User: What surface of the target does this nanobody cover?

Target, from UDP-N-acetyl-D-glucosamine 6-dehydrogenase: MNDLYGKLVEKKESLSLVGLGYVGMPIAVAFAKKINVIGYDLNEAKINLYKTGIDPTNEVGDEAIKSTTVEFTADETALRRAKFHIVAVPTPVYDDHTPDLSPVEGASRILGRNLTKGSVVVFESTVYPGVTEDICVPILEKVICPPKIVPV

Starting nanobody: QVQLVESGGGSVQPGESLRLSCQASGRLSDIDLLAWYRQAPGKQRELVARIINGFPPKYGDSAWGRFTISRDNTRNTVYLQMTSLNVEDTAVYYCNGLRVSAGPNGENEEYWGRGTQVTVSS

This is the structural model for those sequences.
């Protein structure tokens, strides 16, 4: 853990932000002031607009997008270049107030295909207790060899 | 090639309303970002409003609460509904379109109309 922190600060390793929405984009931009950040989102249209210097959601504004060093990508294989991953995908709720876990499940599958040995995963999207261990970890384990999984 | 042609400009008195139209020669649904800009004499061009498919509209500070951007893909037209006009709204209004990664080498394609004059005076 200390070794990874030092490598991030020295820009020898990268941090990934999975999910560049309302929560994830400000976090990615803030981290990019200090460390190398890979910003991943499956929405290719949104990623292409970010690469053009346009913030279609106006969460950080066009000026911040143009000035940030975040590497915007919809290519999941770019996640292989990071050892620390923050998952900030939405957890919408259905009309009966149960959470829609499909975004978290999708992000876990993407990471499972791309995690490398010694990787750390942090889930910023808060769900009911046990989701990280009962749903996300089994998906990650099914797809990959030995990451270090860090529950929210 | 997409061509954008503005219409609906003219002279109005303060407090009145005006609707600008922008007709596209190609399919409007193929354009990712549509916007209205304006430029008053001696000033820099500024964003008035923009619309990106799948995202909320964005308005410039001077337009907020008074102007509404909308699109009609069946008529290949984007509109700017302007209300509560004042003399500071006097400008040439331009329609703008952007197709992201639409060029032969993956470059963006940007389109501008010729502009339509809006004049607000007593």
């Amino acid at each position: 853990m200390n070794d990874l922190y030092g490598k991030l600060v020295e820009k020898k390793e990268s941090l990934s932000l999975v999910g560049l929405g309302y929560v994830g984009m400000p976090i990615a931009v803030a981290f990019a002031k200090k460390i190398n950040v890979i910003g991943y989102d499956l929405n290719e249209a949104k990623i292409n607009l970010y690469k053009t210097g346009i913030d279609p959601t106006n969460e950080v504004g066009d000026e911040a997008i143009k000035s940030t060093t975040v590497e915007f990508t919809a290519d999941e294989t770019a996640l292989r270049r990071a050892k620390f991953h923050i998952v900030a995908v939405p957890t919408p709720v259905y009309d009966d107030h149960t959470p829609d876990l499909s975004p978290v499940e999708g992000a876990s599958r993407i990471l499972g295909r791309n995690l490398t040995k010694g990787s750390v995963v942090v889930f910023e999207s808060t769900v009911y207790p046990g989701v990280t261990e009962d749903i996300c970890v089994p998906i990650l384990e099914k797809v990959i060899c030995p990451p270090k999984i860090v529950p929210v | 090639q997409v061509q954008l042609v503005e219409s609906g400009g003219g002279s109005v008195q303060p407090g009145e309303s005006l609707r600008l139209s922008c007709q596209a020669s190609g399919r409007l649904s193929d354009i990712d970002l549509l916007a209205w800009y304006r430029q008053a004499p001696g000033k820099q061009r500024e964003l008035v409003a923009r619309i990106i498919n799948g995202f909320p509209p964005k308005y410039g500070d001077s337009a907020w609460g008074r102007f509404t951007i909308s699109r009609d893909n069946t008529r290949n037209t984007v509109y700017l509904q302007m209300t509560s006009l004042n003399v500071e709204d006097t400008a040439v209004y331009y329609c703008n379109g952007l197709r992201v990664s639409a060029g032969p080498n993956g470059e963006n394609e940007e389109y501008w109309g010729r502009g339509t004059q809006v004049t607000v005076s007593s």

Advisor: It covers a helix and the adjoining loop. On the helix, binder V100 rests against target N48 and L49, and binder N108 hydrogen-bonds to target T52. Binder L33, I52, F55 and K58 line the target's I54 to N58 loop, while binder R50 bonds to the target's D55 backbone and D62 side chain. Numbering is sequential along each chain, not an antibody scheme. All structures and binding outcomes here are computed, not measured.

User: Trial 1 tries L to K at position 33 in CDR1 and N to F at position 108 in CDR3. What happens?

Advisor: The result is a large predicted loss against the template, meaning the best design so far. The variant cannot be placed reliably. Burying a charge against target I54 may be costly, as may losing the hydrogen bond to target T52, but the two effects cannot be separated.

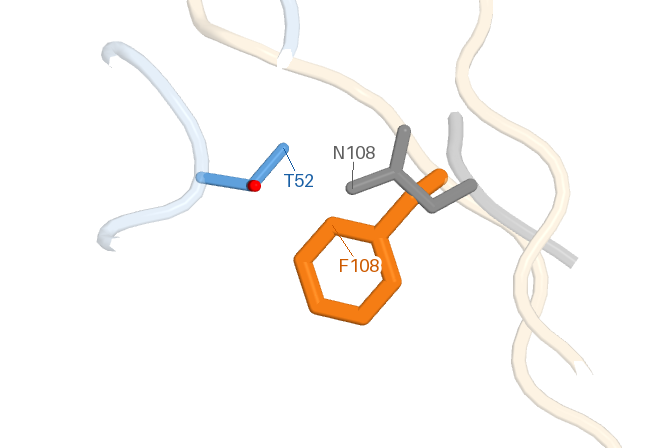
N to F at position 108 beside target T52, with the old side chain gray, the new orange and the target blue. Only one of the repeated predictions is pictured each time, with dashes for its possible hydrogen bonds; only those that persist from model to model count as bonds in the text.

User: What about L to Y at position 98 with N to V at position 108, both in CDR3?

Advisor: The modelled interaction gets much weaker, with no dependable pose. Binder L98 only grazes target T52 and I54, but a rigid ring may not fit there, and valine cannot reproduce asparagine's hydrogen bond to T52.

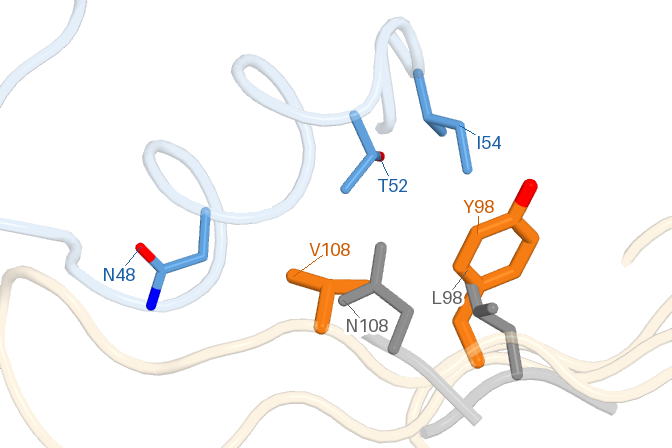
N to V at position 108 and L to Y at position 98, with target N48, T52 and I54.

User: And K to Y at position 58 in CDR2, with N to L at position 108?

Advisor: That is a poorer predicted binder. Tyrosine lies against target N58 as lysine does, while leucine touches target T52 without a hydrogen bond. Losing that bond may outweigh a new one from the binder's P104 backbone to target K51.

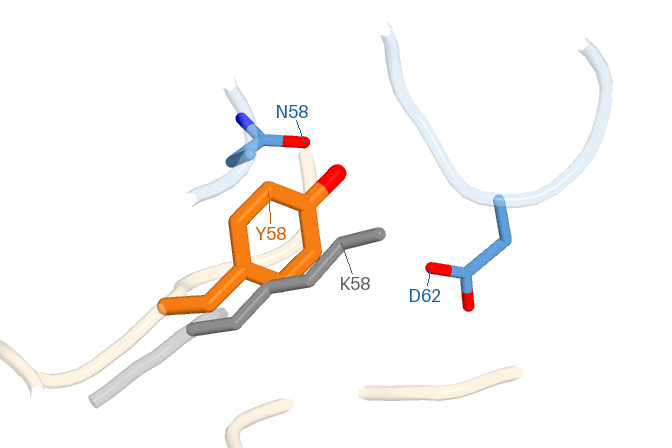
K to Y at position 58, with target N58 and D62.

User: Trial 4 pairs F to Y at position 55 in CDR2 with G to R at position 103 in CDR3. How does it fare?

Advisor: It gives a predicted gain and becomes the template. Tyrosine keeps the ring's packing against target P56 and T57, though not K46. The backbones of binder R103 and S101 now hydrogen-bond to target N48, binder V100 shifts from target N48 to A45, and binder P104 meets target E44. CDR3 seems to settle better along the helix, although neither replacement is tested alone.

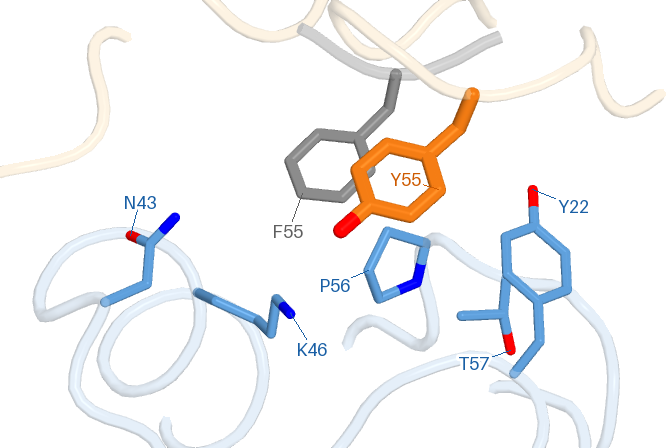
F to Y at position 55, with target Y22, N43, K46, P56 and T57.

User: What of R to I at position 50 in CDR2, Y to N at position 55 and G to V at position 106 in CDR3?

Advisor: This variant is far less likely to bind, by the model, and its placement is uncertain. Isoleucine cannot supply arginine's salt bridge to target D62 or its hydrogen bond to D55, and asparagine lacks the ring that covers target P56 and T57. Either could matter, as could added bulk near target N48.

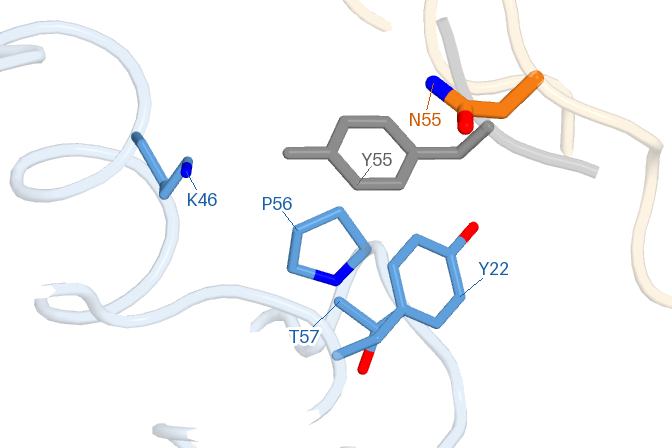
Y to N at position 55, overlaid on the template's pose, with target Y22, K46, P56 and T57.

User: How do S to R at position 101 and G to Y at position 106 do, both in CDR3?

Advisor: They are predicted to impair binding. Binder positions 101 and 103 lose their backbone bonds to target N48, binder P104 leaves target E44, and binder V100 slips from target A45 back to N48. The tyrosine finds no lasting partner. The larger side chains may unsettle the loop.

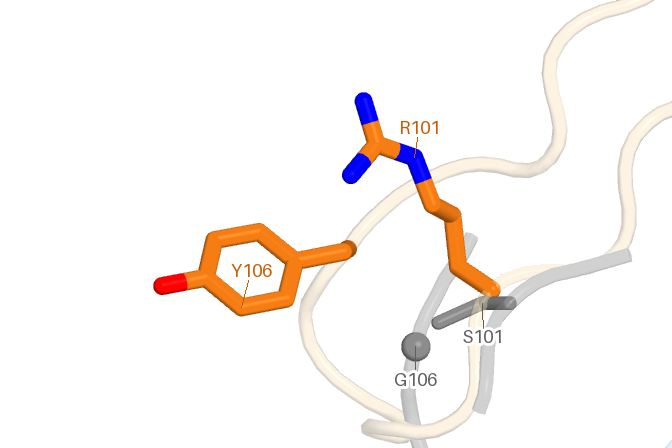
S to R at position 101 and G to Y at position 106, with the template overlaid on the variant's pose.

User: Trial 7 has P to I at position 56 in CDR2 and P to L at position 104 in CDR3. What follows?

Advisor: A predicted loss follows. Binder position 56 merely trades a glancing contact with target Y22 for one with N58. Leucine gives up proline's packing against target E44 and only brushes K51. Binder R103 again loses its bond to target N48, suggesting that proline's rigidity helps support this arrangement.

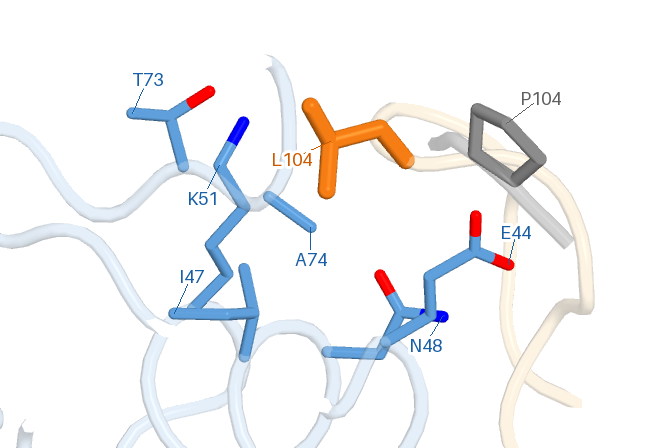
P to L at position 104, with target E44, I47, N48, K51, T73 and A74.

User: And L to N at position 33, S to L at position 101 and G to A at position 106?

Advisor: Together they make a much poorer predicted binder, without a trustworthy pose. Polar asparagine probably suits target I54 less than leucine does, and the CDR3 replacements may disturb the backbone bonding to target N48.

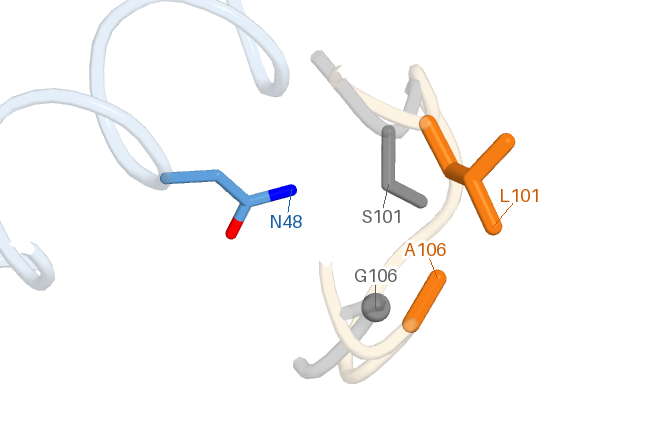
S to L at position 101 and G to A at position 106, with target N48.

User: What comes of A to T at position 102 and P to R at position 104, both in CDR3?

Advisor: The modelled interaction gets stronger, and both join the template. Threonine, like alanine, only skims target E44, A45 and N48. Arginine keeps the packing against target E44 and adds salt bridges to E44 and D75. Its backbone hydrogen-bonds to E44, and its side chain to the target's A74 backbone. A long, positive side chain suits this acidic patch and is the likelier contributor, though it is not isolated.

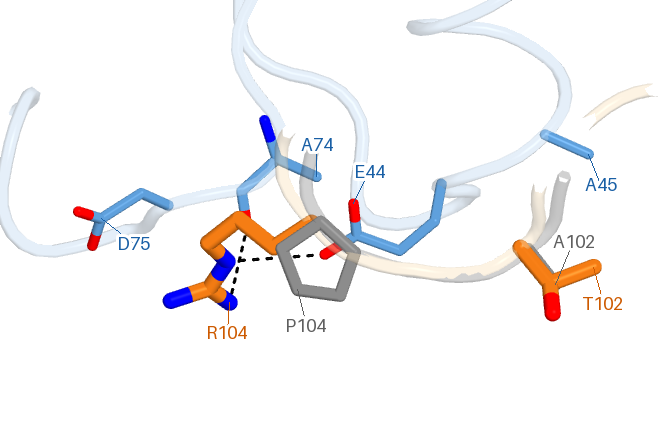
P to R at position 104 and A to T at position 102, with target E44, A45, A74 and D75.

User: Trial 10 combines R to Q at position 50, L to Y at position 98 and N to D at position 108. What is the effect?

Advisor: There is a large predicted loss, and no reliable pose emerges. Neutral glutamine cannot form the salt bridge to target D62. Aspartate's side chain cannot donate the hydrogen bond that binder N108 now makes to the target's N48 backbone, and tyrosine may crowd target L49 and I54.

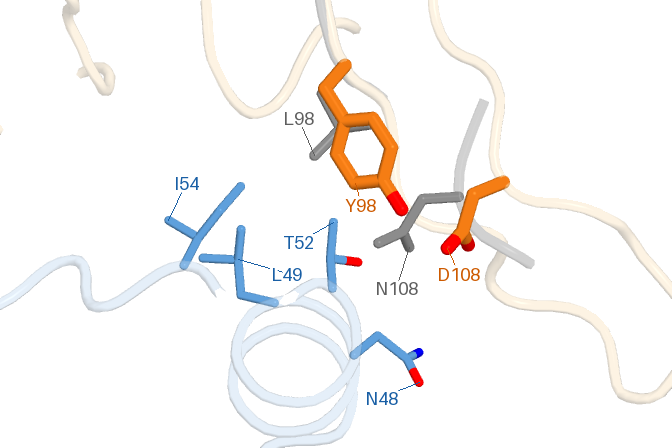
L to Y at position 98 and N to D at position 108, overlaid on the template's pose, with target N48, L49, T52 and I54.

User: What about S to R at position 101 with T to H at position 102?

Advisor: The design is less likely to bind, by the model. Arginine keeps the backbone bond to target N48, and histidine settles against target A45, which binder V100 leaves. However, binder R103 loses its bond to N48, and binder R104 its salt bridge to target E44. Extra bulk here may again shift the loop.

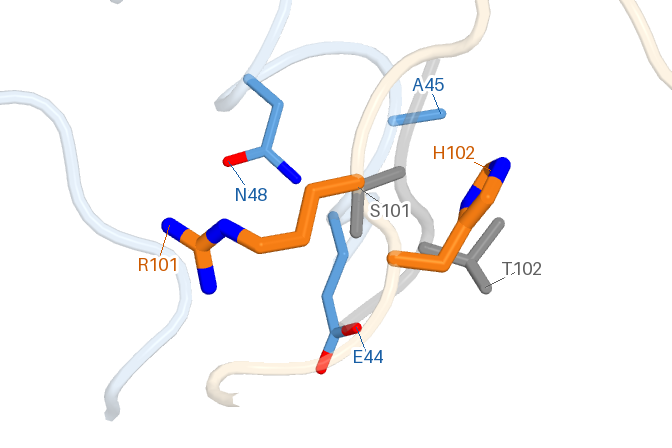
T to H at position 102 and S to R at position 101, with target E44, A45 and N48.

User: And I to L at position 31 in CDR1, K to S at position 58 and L to M at position 98?

Advisor: These are predicted to improve binding, and all three enter the template. Flexible methionine nestles against target I54, which leucine only grazes. Position 31 has no stable target contact either way. Serine gives up the salt bridge that binder K58 makes by now with target D62, and just brushes N58. Better packing may outweigh that cost, but the credit stays with the set.

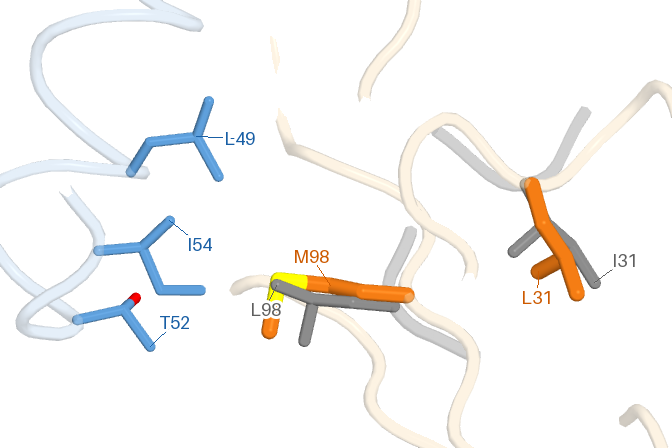
L to M at position 98 and I to L at position 31, with target L49, T52 and I54.

User: Trial 13 makes N to T at position 53 in CDR2 and E to K at position 107 in CDR3. What happens?

Advisor: Predicted binding is about the same, so the template stays. Neither position holds a contact with the target, before or after.

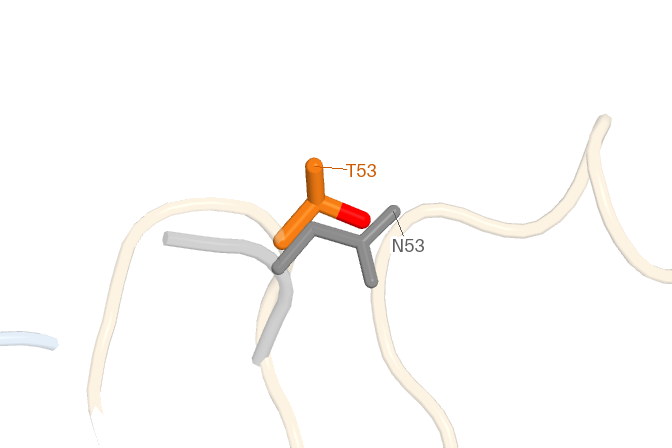
N to T at position 53 of the binder.

User: How about R to K at position 99 in CDR3, with E to K at position 107?

Advisor: The modelled interaction is essentially unchanged, and neither is kept. No old or new side chain steadily engages the target, which may explain why even a charge reversal is tolerated.

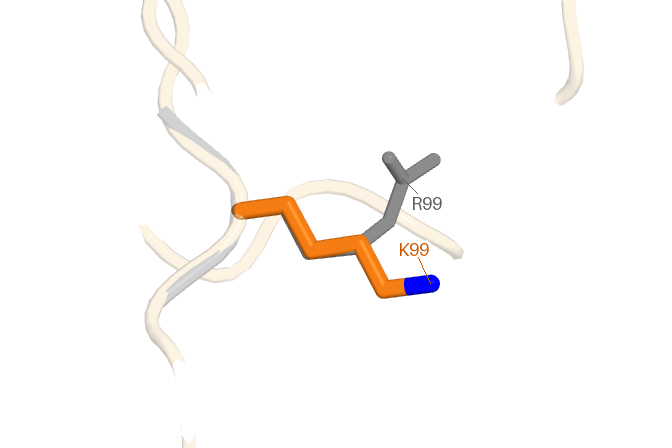
R to K at position 99 of the binder.

User: And N to T at position 53 with P to T at position 57, both in CDR2?

Advisor: There is no clear predicted gain or loss, and the template stands. Both binder positions remain without a lasting target partner.

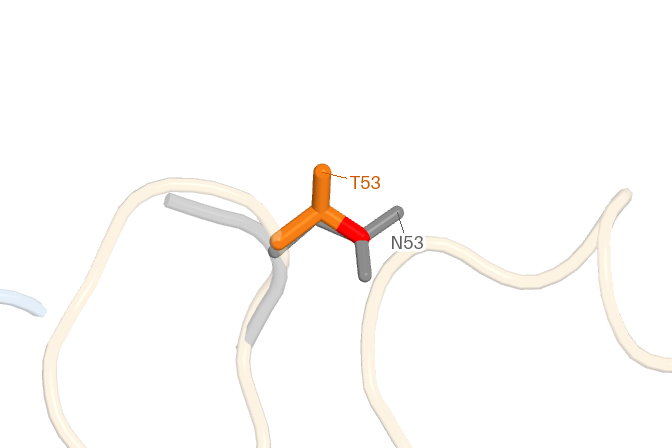
The binder's N to T replacement at position 53.

User: Which design is best overall, and what does this target want?

Advisor: The design from trial 12, which also carries the replacements from trials 4 and 9, is a far better predicted binder than the start. Its interface is modelled with moderate confidence.

Final nanobody: QVQLVESGGGSVQPGESLRLSCQASGRLSDLDLLAWYRQAPGKQRELVARIINGYPPSYGDSAWGRFTISRDNTRNTVYLQMTSLNVEDTAVYYCNGMRVSTRRNGENEEYWGRGTQVTVSS

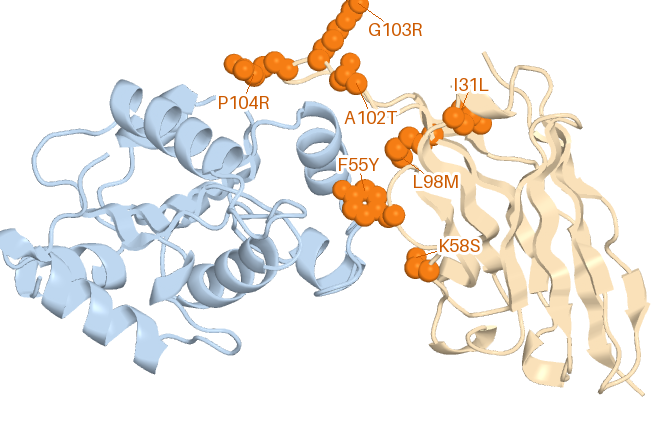
The final complex, with the target pale blue, the binder pale orange and side chains that differ from the start as orange spheres.

Along the target's loop, the predictions favor hydrophobic binder residues: L33 and M98 against target I54, I52 against target P56, and an aromatic ring at 55 over target P56 and T57. They favor arginines facing the acidic sites, binder R50 at target D62 and binder R104 at target E44 and D75. On the helix, they favor binder V100 against target A45 and L49, backbone bonds from binder 101 and 103 to target N48, and binder asparagines at 105 and 108 hydrogen-bonding to target K51 and T52.

They disfavor polar residues at binder position 33, tyrosine at 98, bulk at 101 and 106, and replacing R50 or N108. Because every trial combines replacements, these position-by-position preferences remain inferences.